# Designing a minibinder against a Sphingomonas STAS/SEC14 protein

The target is a STAS/SEC14 domain-containing protein from Sphingomonas.

Target sequence: MHTITTDLATGIIEVDASGFWTIEHVEEFLRDLEREGRRVLATGKRHMLLCNFSKSAIQPQEVIAMLQRAAVTMPLKSRKVALYTDGKLARLQVKRIASVRDDMAVFDDRETALAWMLADAPV

Starting binder sequence: SSNLTKEERELRRQMRGLRAFIRLLFEVLEYLDKGDKRRMRRYIRKAERAKERFREKYKDSEDGRKVFRDMQYLYTLVMEHVEENQ

A model of the two together, with the target as the first chain:
Amino acid sequence: MHTITTDLATGIIEVDASGFWTIEHVEEFLRDLEREGRRVLATGKRHMLLCNFSKSAIQPQEVIAMLQRAAVTMPLKSRKVALYTDGKLARLQVKRIASVRDDMAVFDDRETALAWMLADAPV
Amino acid sequence: SSNLTKEERELRRQMRGLRAFIRLLFEVLEYLDKGDKRRMRRYIRKAERAKERFREKYKDSEDGRKVFRDMQYLYTLVMEHVEENQ
């Protein structure tokens, strides 16, 4: 389903998405994400998101739309979002989510995503 | 299956149909990347036929109509990508 790992030293919140998601699961994920973002904020940092979609199923359109909408409407926005997947169709879905913000980007693997995140230049 | 209601078995069949359709879309993308336009177009036609058969078979099912909307969305997403990369 999902796993969230927070590195308070770097402010990076790493998300591993797996399987098929429902709207109810998206709501749970967004609550967990906000909680972790506030933990990073409490240390004086703005968080960044590193999201792994490599093990995610192809999601329903309503899930993608909800994630897309959340990217714009979340109260505590990350400074950067990197999403990655090695799946061709999954990549197209993830690009739909990322299309709504200039500080969101899509990559083929964790290494390139992380390198982009750690660069100090805004996108 | 032995522990499922009729409605649960129907939904499982619909989800198997969706997964089979997704596999056809994977083939379209694979042959697009290989530059094999003849096989790519063949899988596009297979996907179109599978989608239309699904629509007709499940047109009276609320779940079936929802799954069909997902099929149509994914088909459109792939066809837009194909168009951009020809």
């Amino acid at each position: 389903m999902h796993t969230i790992t927070t590195d308070l030293a770097t402010g990076i919140i790493e998300v591993d998405a797996s399987g098929f998601w429902t709207i109810e699961h998206v709501e749970e994920f967004l609550r967990d994400l906000e909680r972790e973002g506030r933990r990073v904020l409490a240390t004086g940092k703005r968080h960044m998101l590193l999201c792994n979609f490599s093990k995610s199923a192809i999601q329903p359109q309503e899930v993608i739309a909800m994630l897309q909408r959340a990217a714009v409407t979340m109260p505590l926005k990350s400074r950067k979002v990197a999403l990655y997947t090695d799946g061709k169709l999954a990549r197209l879905q993830v690009k739909r989510i990322a299309s709504v913000r200039d500080d969101m980007a899509v990559f083929d693997d964790r290494e390139t995503a992380l390198a982009w995140m750690l660069a100090d230049a805004p996108v | 299956s032995s522990n499922l209601t009729k409605e649960e078995r129907e939904l499982r069949r619909q989800m198997r149909g969706l997964r089979a359709f997704i596999r056809l879309l994977f083939e379209v993308l694979e042959y697009l990347d290989k530059g094999d336009k003849r096989r790519m177009r063949r899988y596009i036609r297979k996907a179109e036929r599978a989608k239309e058969r699904f629509r007709e078979k499940y047109k009276d099912s609320e779940d079936g109509r929802k799954v069909f909307r997902d099929m149509q969305y994914l088909y459109t997403l792939v066809m837009e990508h194909v168009e951009e990369n020809q």

The structures and binding effects described here may be plausible, but all are computed and none is measured.

## The helices facing target L89 and Q61

The first design makes two changes to the starting binder, F26→P and L77→T. F26, in helix 1, rests against target L89, while L77, in helix 3, lies across target L92, Q93 and R96. The result is a predicted loss, so the starting binder remains the reference, the best design so far and the one on which the next is built. The variant cannot be placed reliably on the target. Proline probably disturbs helix 1, and threonine offers less nonpolar surface than leucine, but their effects cannot be separated.

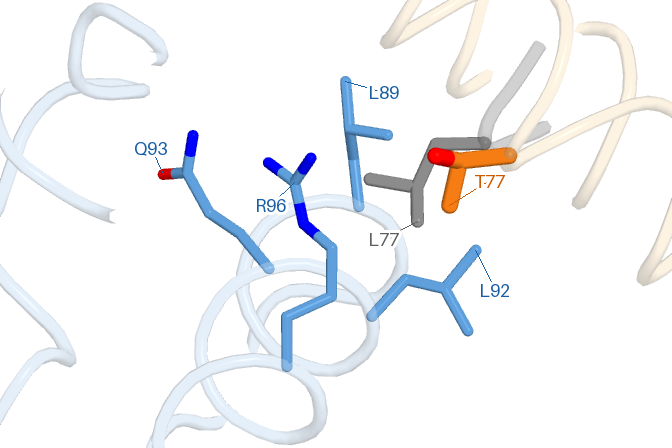
Binder change L77→T near target L89, L92, Q93 and R96, with the old side chain in gray, the new one in orange and target residues in blue. These views use one predicted model apiece and draw its polar contacts as dashes; the text goes by what most predictions agree on, which may be fewer bonds.

Next comes F26→I alone, again replacing the ring that meets target L89. This brings a large predicted gain and becomes the reference. I26 still contacts L89, and binder E30 now lies against target K88 instead of forming a salt bridge with it. A smaller aliphatic side chain may let the helix settle more comfortably, though these modest shifts hardly explain so large an effect.

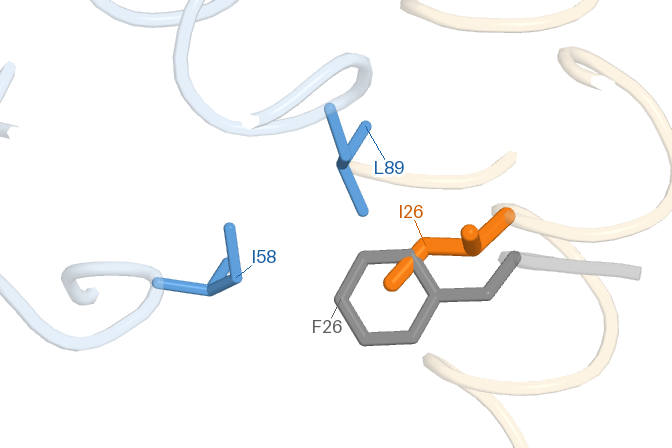
Binder change F26→I beside target I58 and L89.

On helix 3, Y73→V replaces a tyrosine that leans on target Q61. Predicted binding is essentially unchanged, and the reference keeps its tyrosine. Valine still reaches Q61, although binder L77 loses touch with target Q93. An aromatic ring appears dispensable for the Q61 contact.

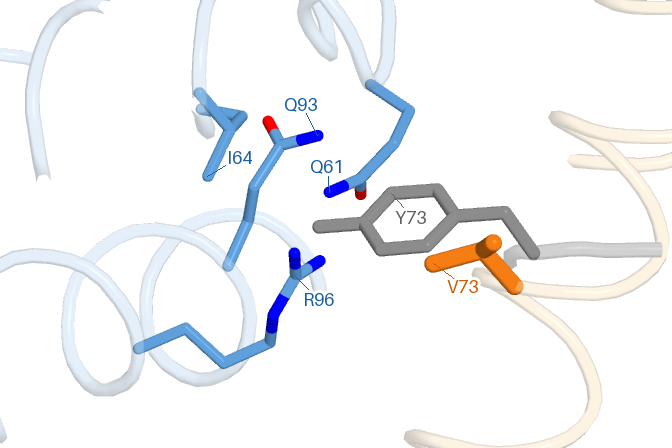
Binder change Y73→V with target Q61, I64, Q93 and R96.

Binder L29 nestles among target K88, L89 and L92, and L29→D puts a carboxylate in its place. A large predicted loss follows, with no dependable model of the complex. The nearby lysine might seem a partner for aspartate, but the two leucines and the lysine's methylene groups make a greasy patch, where stripping water from a charge is probably costly.

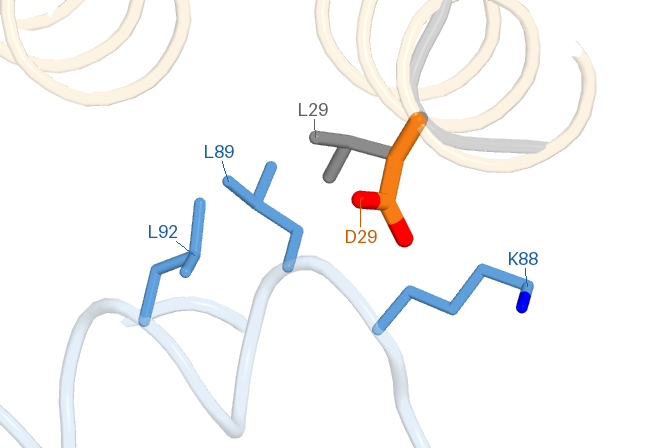
Binder change L29→D, laid onto the earlier design's pose, with target K88, L89 and L92.

## Helix 3 along target I58, L92 and Q93

L74→K exchanges a binder leucine that touches target I58 for a long, positively charged side chain. The predicted loss is large, and the binder's position becomes uncertain. Lysine likely brings its charge into a sheltered part of the interface with nothing to balance it.

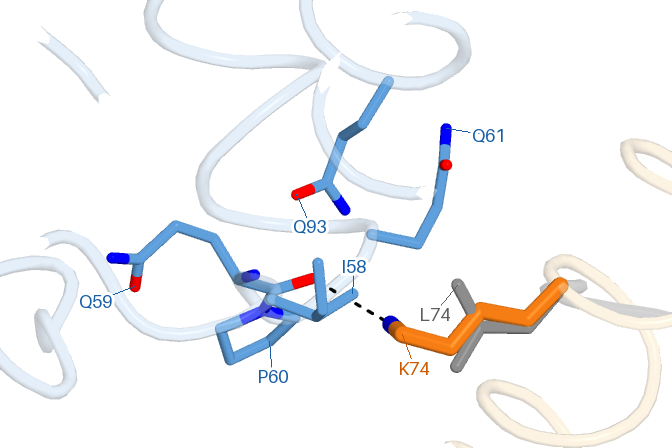
Binder change L74→K among target I58, Q59, P60, Q61 and Q93.

The following design pairs Y73→L with L74→P, altering the residues that meet target Q61 and I58, respectively. It too gives a large predicted loss, leaving no trustworthy contacts to inspect. Proline is the likelier culprit, since it lacks the amide hydrogen a helix needs and position 73 has already tolerated valine, but neither change is tested alone.

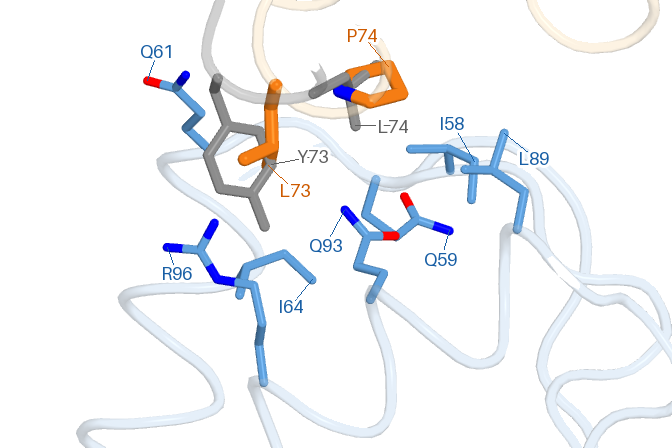
Binder changes Y73→L and L74→P, with target residues including I58, Q61, I64 and Q93.

Binder V78 only grazes target L89 and L92, and V78→E makes it acidic. The design suffers a large predicted loss. Glutamate stays just as marginally in touch with those leucines, while binder E30 regains its salt bridge to target K88. The contacts do not explain the loss well; a charge beside this nonpolar patch may be unfavorable, or valine may help hold the binder's own helices together.

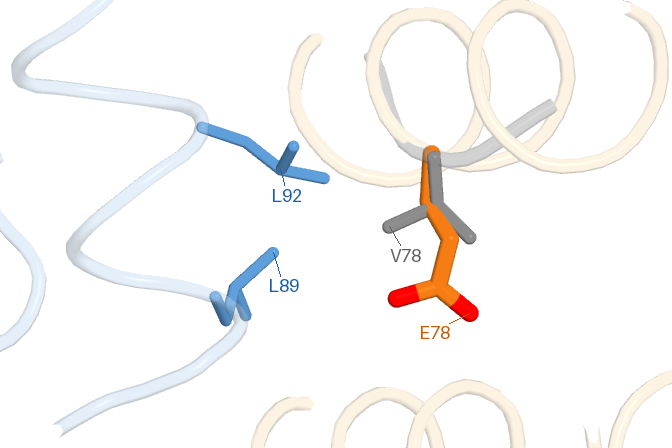
Binder change V78→E near target L89 and L92.

With L74→N, the leucine against target I58 gives way to a small, neutral amide. Here there is a predicted gain, and the new reference carries both I26 and N74. The asparagine trades the I58 contact for a hydrogen bond to target Q93. Meanwhile, binder I22 picks up target L89 as I26 lets go of it. Unlike lysine, asparagine seems to have the length and chemistry to satisfy a polar partner here without burying a charge.

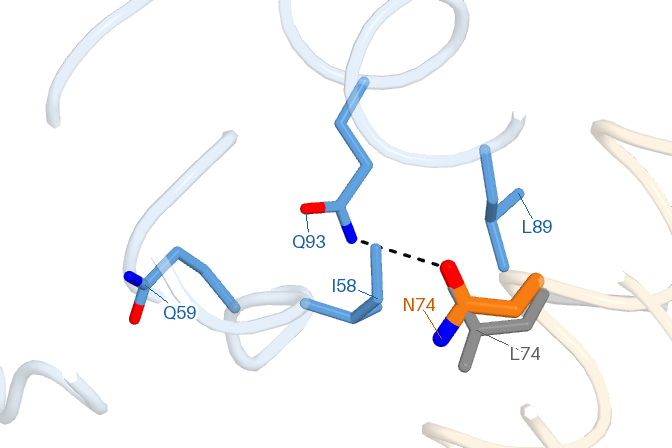
Binder change L74→N with target I58, Q59, L89 and Q93.

## The target's K88–L92 patch and the region around P60

Back on helix 1, L29→F puts an aromatic ring where leucine meets target K88, L89 and L92. The outcome is a large predicted loss, and no convincing bound arrangement emerges. Being hydrophobic is apparently not enough: the broad, rigid ring probably cannot fit the space that leucine occupies.

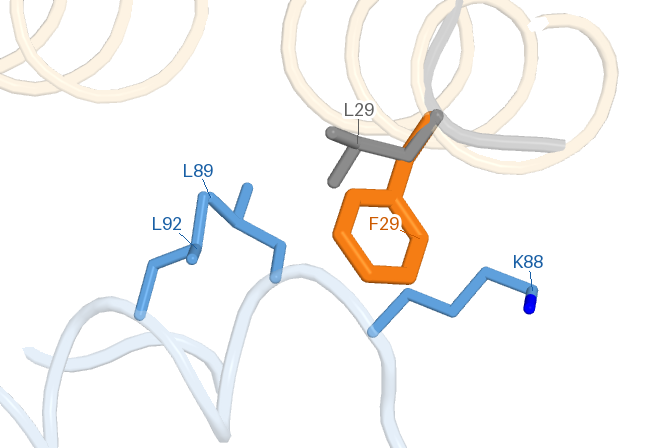
Binder change L29→F, overlaid on the earlier design's pose, beside target K88, L89 and L92.

R69→Q removes the charge from a helix 3 residue that merely brushes target Q61. The prediction stays about level, and the change is not kept. Glutamine makes the same glancing contact, and binder Y73 now reaches target I64. The arginine's charge seems to contribute little.

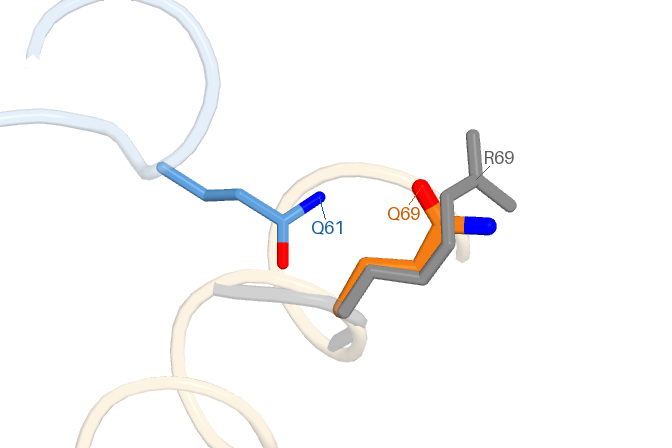
Binder change R69→Q next to target Q61.

Another design combines L29→D with N74→I, replacing the leucine on target K88, L89 and L92 and the asparagine bonded to target Q93. Together they produce a large predicted loss and a poorly defined complex. Aspartate was already damaging alone and could account for this. Isoleucine cannot make the side-chain hydrogen bond to Q93, but its share of the loss is unknown.

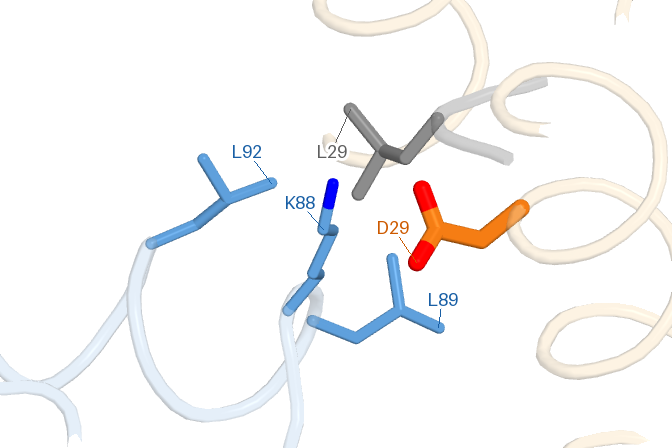
Binder change L29→D facing target K88, L89 and L92.

Binder D70 sits against target P60 and hydrogen-bonds to the backbone of target Q61. D70→N keeps nearly the same shape while removing the charge, and it leads to a large predicted loss. N70 retains the P60 contact, but the hydrogen bond is gone. Q61 lies at the start of a target helix, where free backbone NH groups tend to welcome a carboxylate, so a neutral amide is probably a poor substitute.

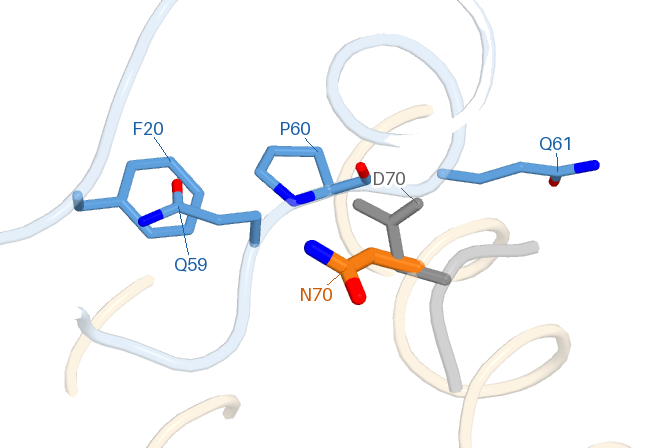
Binder change D70→N with target F20, Q59, P60 and Q61.

M15→W and H81→F arrive together, at binder positions that touch target F20 and L92, respectively. The pair registers a large predicted loss, and how it would dock is unclear. Tryptophan may crowd F20, or phenylalanine may suit the site by L92 less well than histidine; this design cannot tell us which.

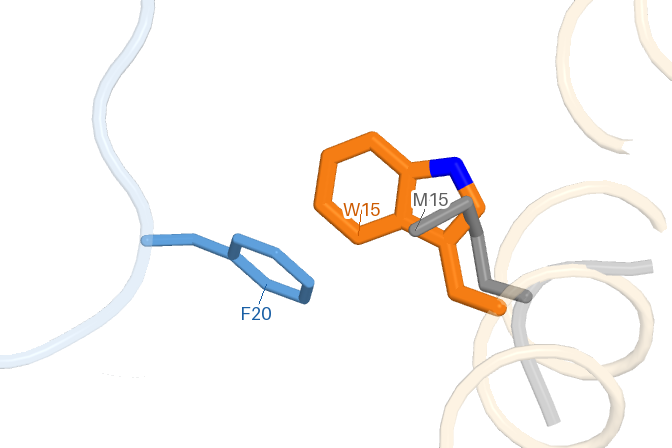
Binder change M15→W beside target F20.

Within helix 1, I22→V shortens a side chain spanning target I58 and L89, while L29→W enlarges the one among target K88, L89 and L92. Again the predicted loss is large, without a credible placement on the target. Crowding by tryptophan would agree with the phenylalanine result at position 29, although trimming I22 may also cost something.

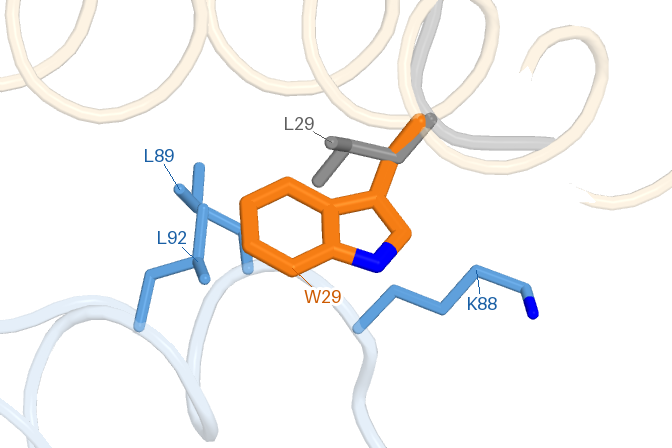
Binder change L29→W, superposed on the earlier design's pose, with target K88, L89 and L92.

On helix 3, R69→G and Y73→F alter the arginine that skims target Q61 and the tyrosine that rests on it. This yields a predicted gain, and both changes join the reference. The backbone of G69 hydrogen-bonds to Q61, F73 contacts both Q61 and target I64, and binder N74 now also touches target L89. Shedding the long side chain and the hydroxyl may let the helix sit closer, outweighing glycine's usual cost to helix stability. Neither change can be credited alone.

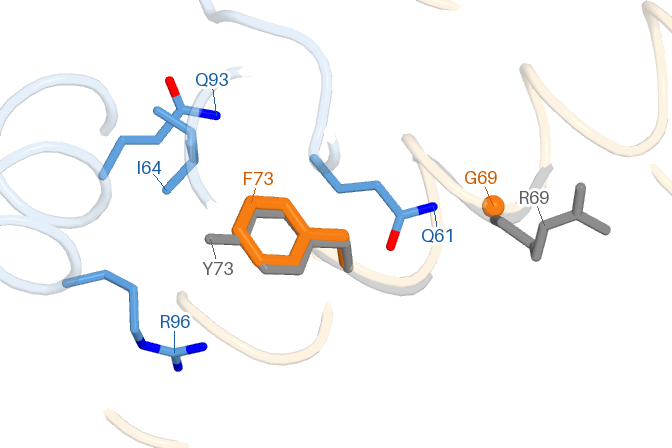
Binder changes R69→G and Y73→F with target Q61, I64, Q93 and R96.

L29→A cuts the leucine that meets target K88, L89 and L92 back to a methyl group. It comes out as a predicted loss, so leucine stays. Alanine keeps the K88 contact but reaches neither target leucine. Underfilling this site appears less harmful than introducing a charge or a bulky ring.

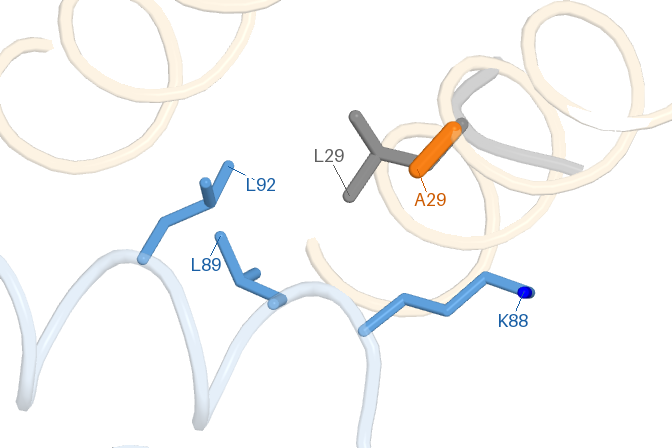
Binder change L29→A near target K88, L89 and L92.

## The interface as a whole

The best design overall carries F26→I, R69→G, Y73→F and L74→N. It shows a large predicted gain over the starting binder, and its interface is modelled with confidence.

Final binder sequence: SSNLTKEERELRRQMRGLRAFIRLLIEVLEYLDKGDKRRMRRYIRKAERAKERFREKYKDSEDGRKVFGDMQFNYTLVMEHVEENQ

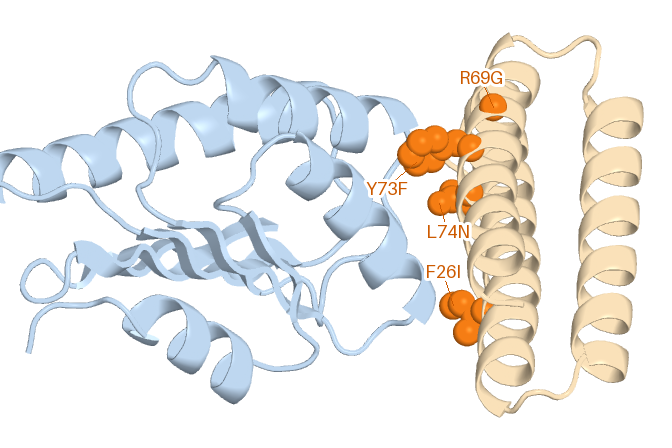
The whole final complex, with the target in pale blue, the binder in pale orange and side chains that differ from the start as orange spheres.

The predictions favor a binder that covers target I58, L89 and L92 with medium-sized aliphatic side chains, supplied here by I22, L25, L29 and L77. Leucine outperforms every replacement tried at binder position 29, and isoleucine is preferred to phenylalanine at 26.

On helix 3, they favor precisely placed polar groups: aspartate at 70 for the backbone of target Q61, and asparagine at 74 for target Q93. Glycine at 69 and phenylalanine at 73 are favored as a pair beside target Q61 and I64. Around this core, binder M15 meets target F20 and binder H81 meets target L92. Binder D33, K66 and E80 form modelled salt bridges with target K88, E62 and R96, respectively, though no design tests those residues.

The predictions argue against acidic side chains at binder positions 29 and 78, lysine at 74, aromatic rings or alanine at 29, and neutralizing D70. Proline within the contacting helices also looks best avoided, although it appears only alongside other changes.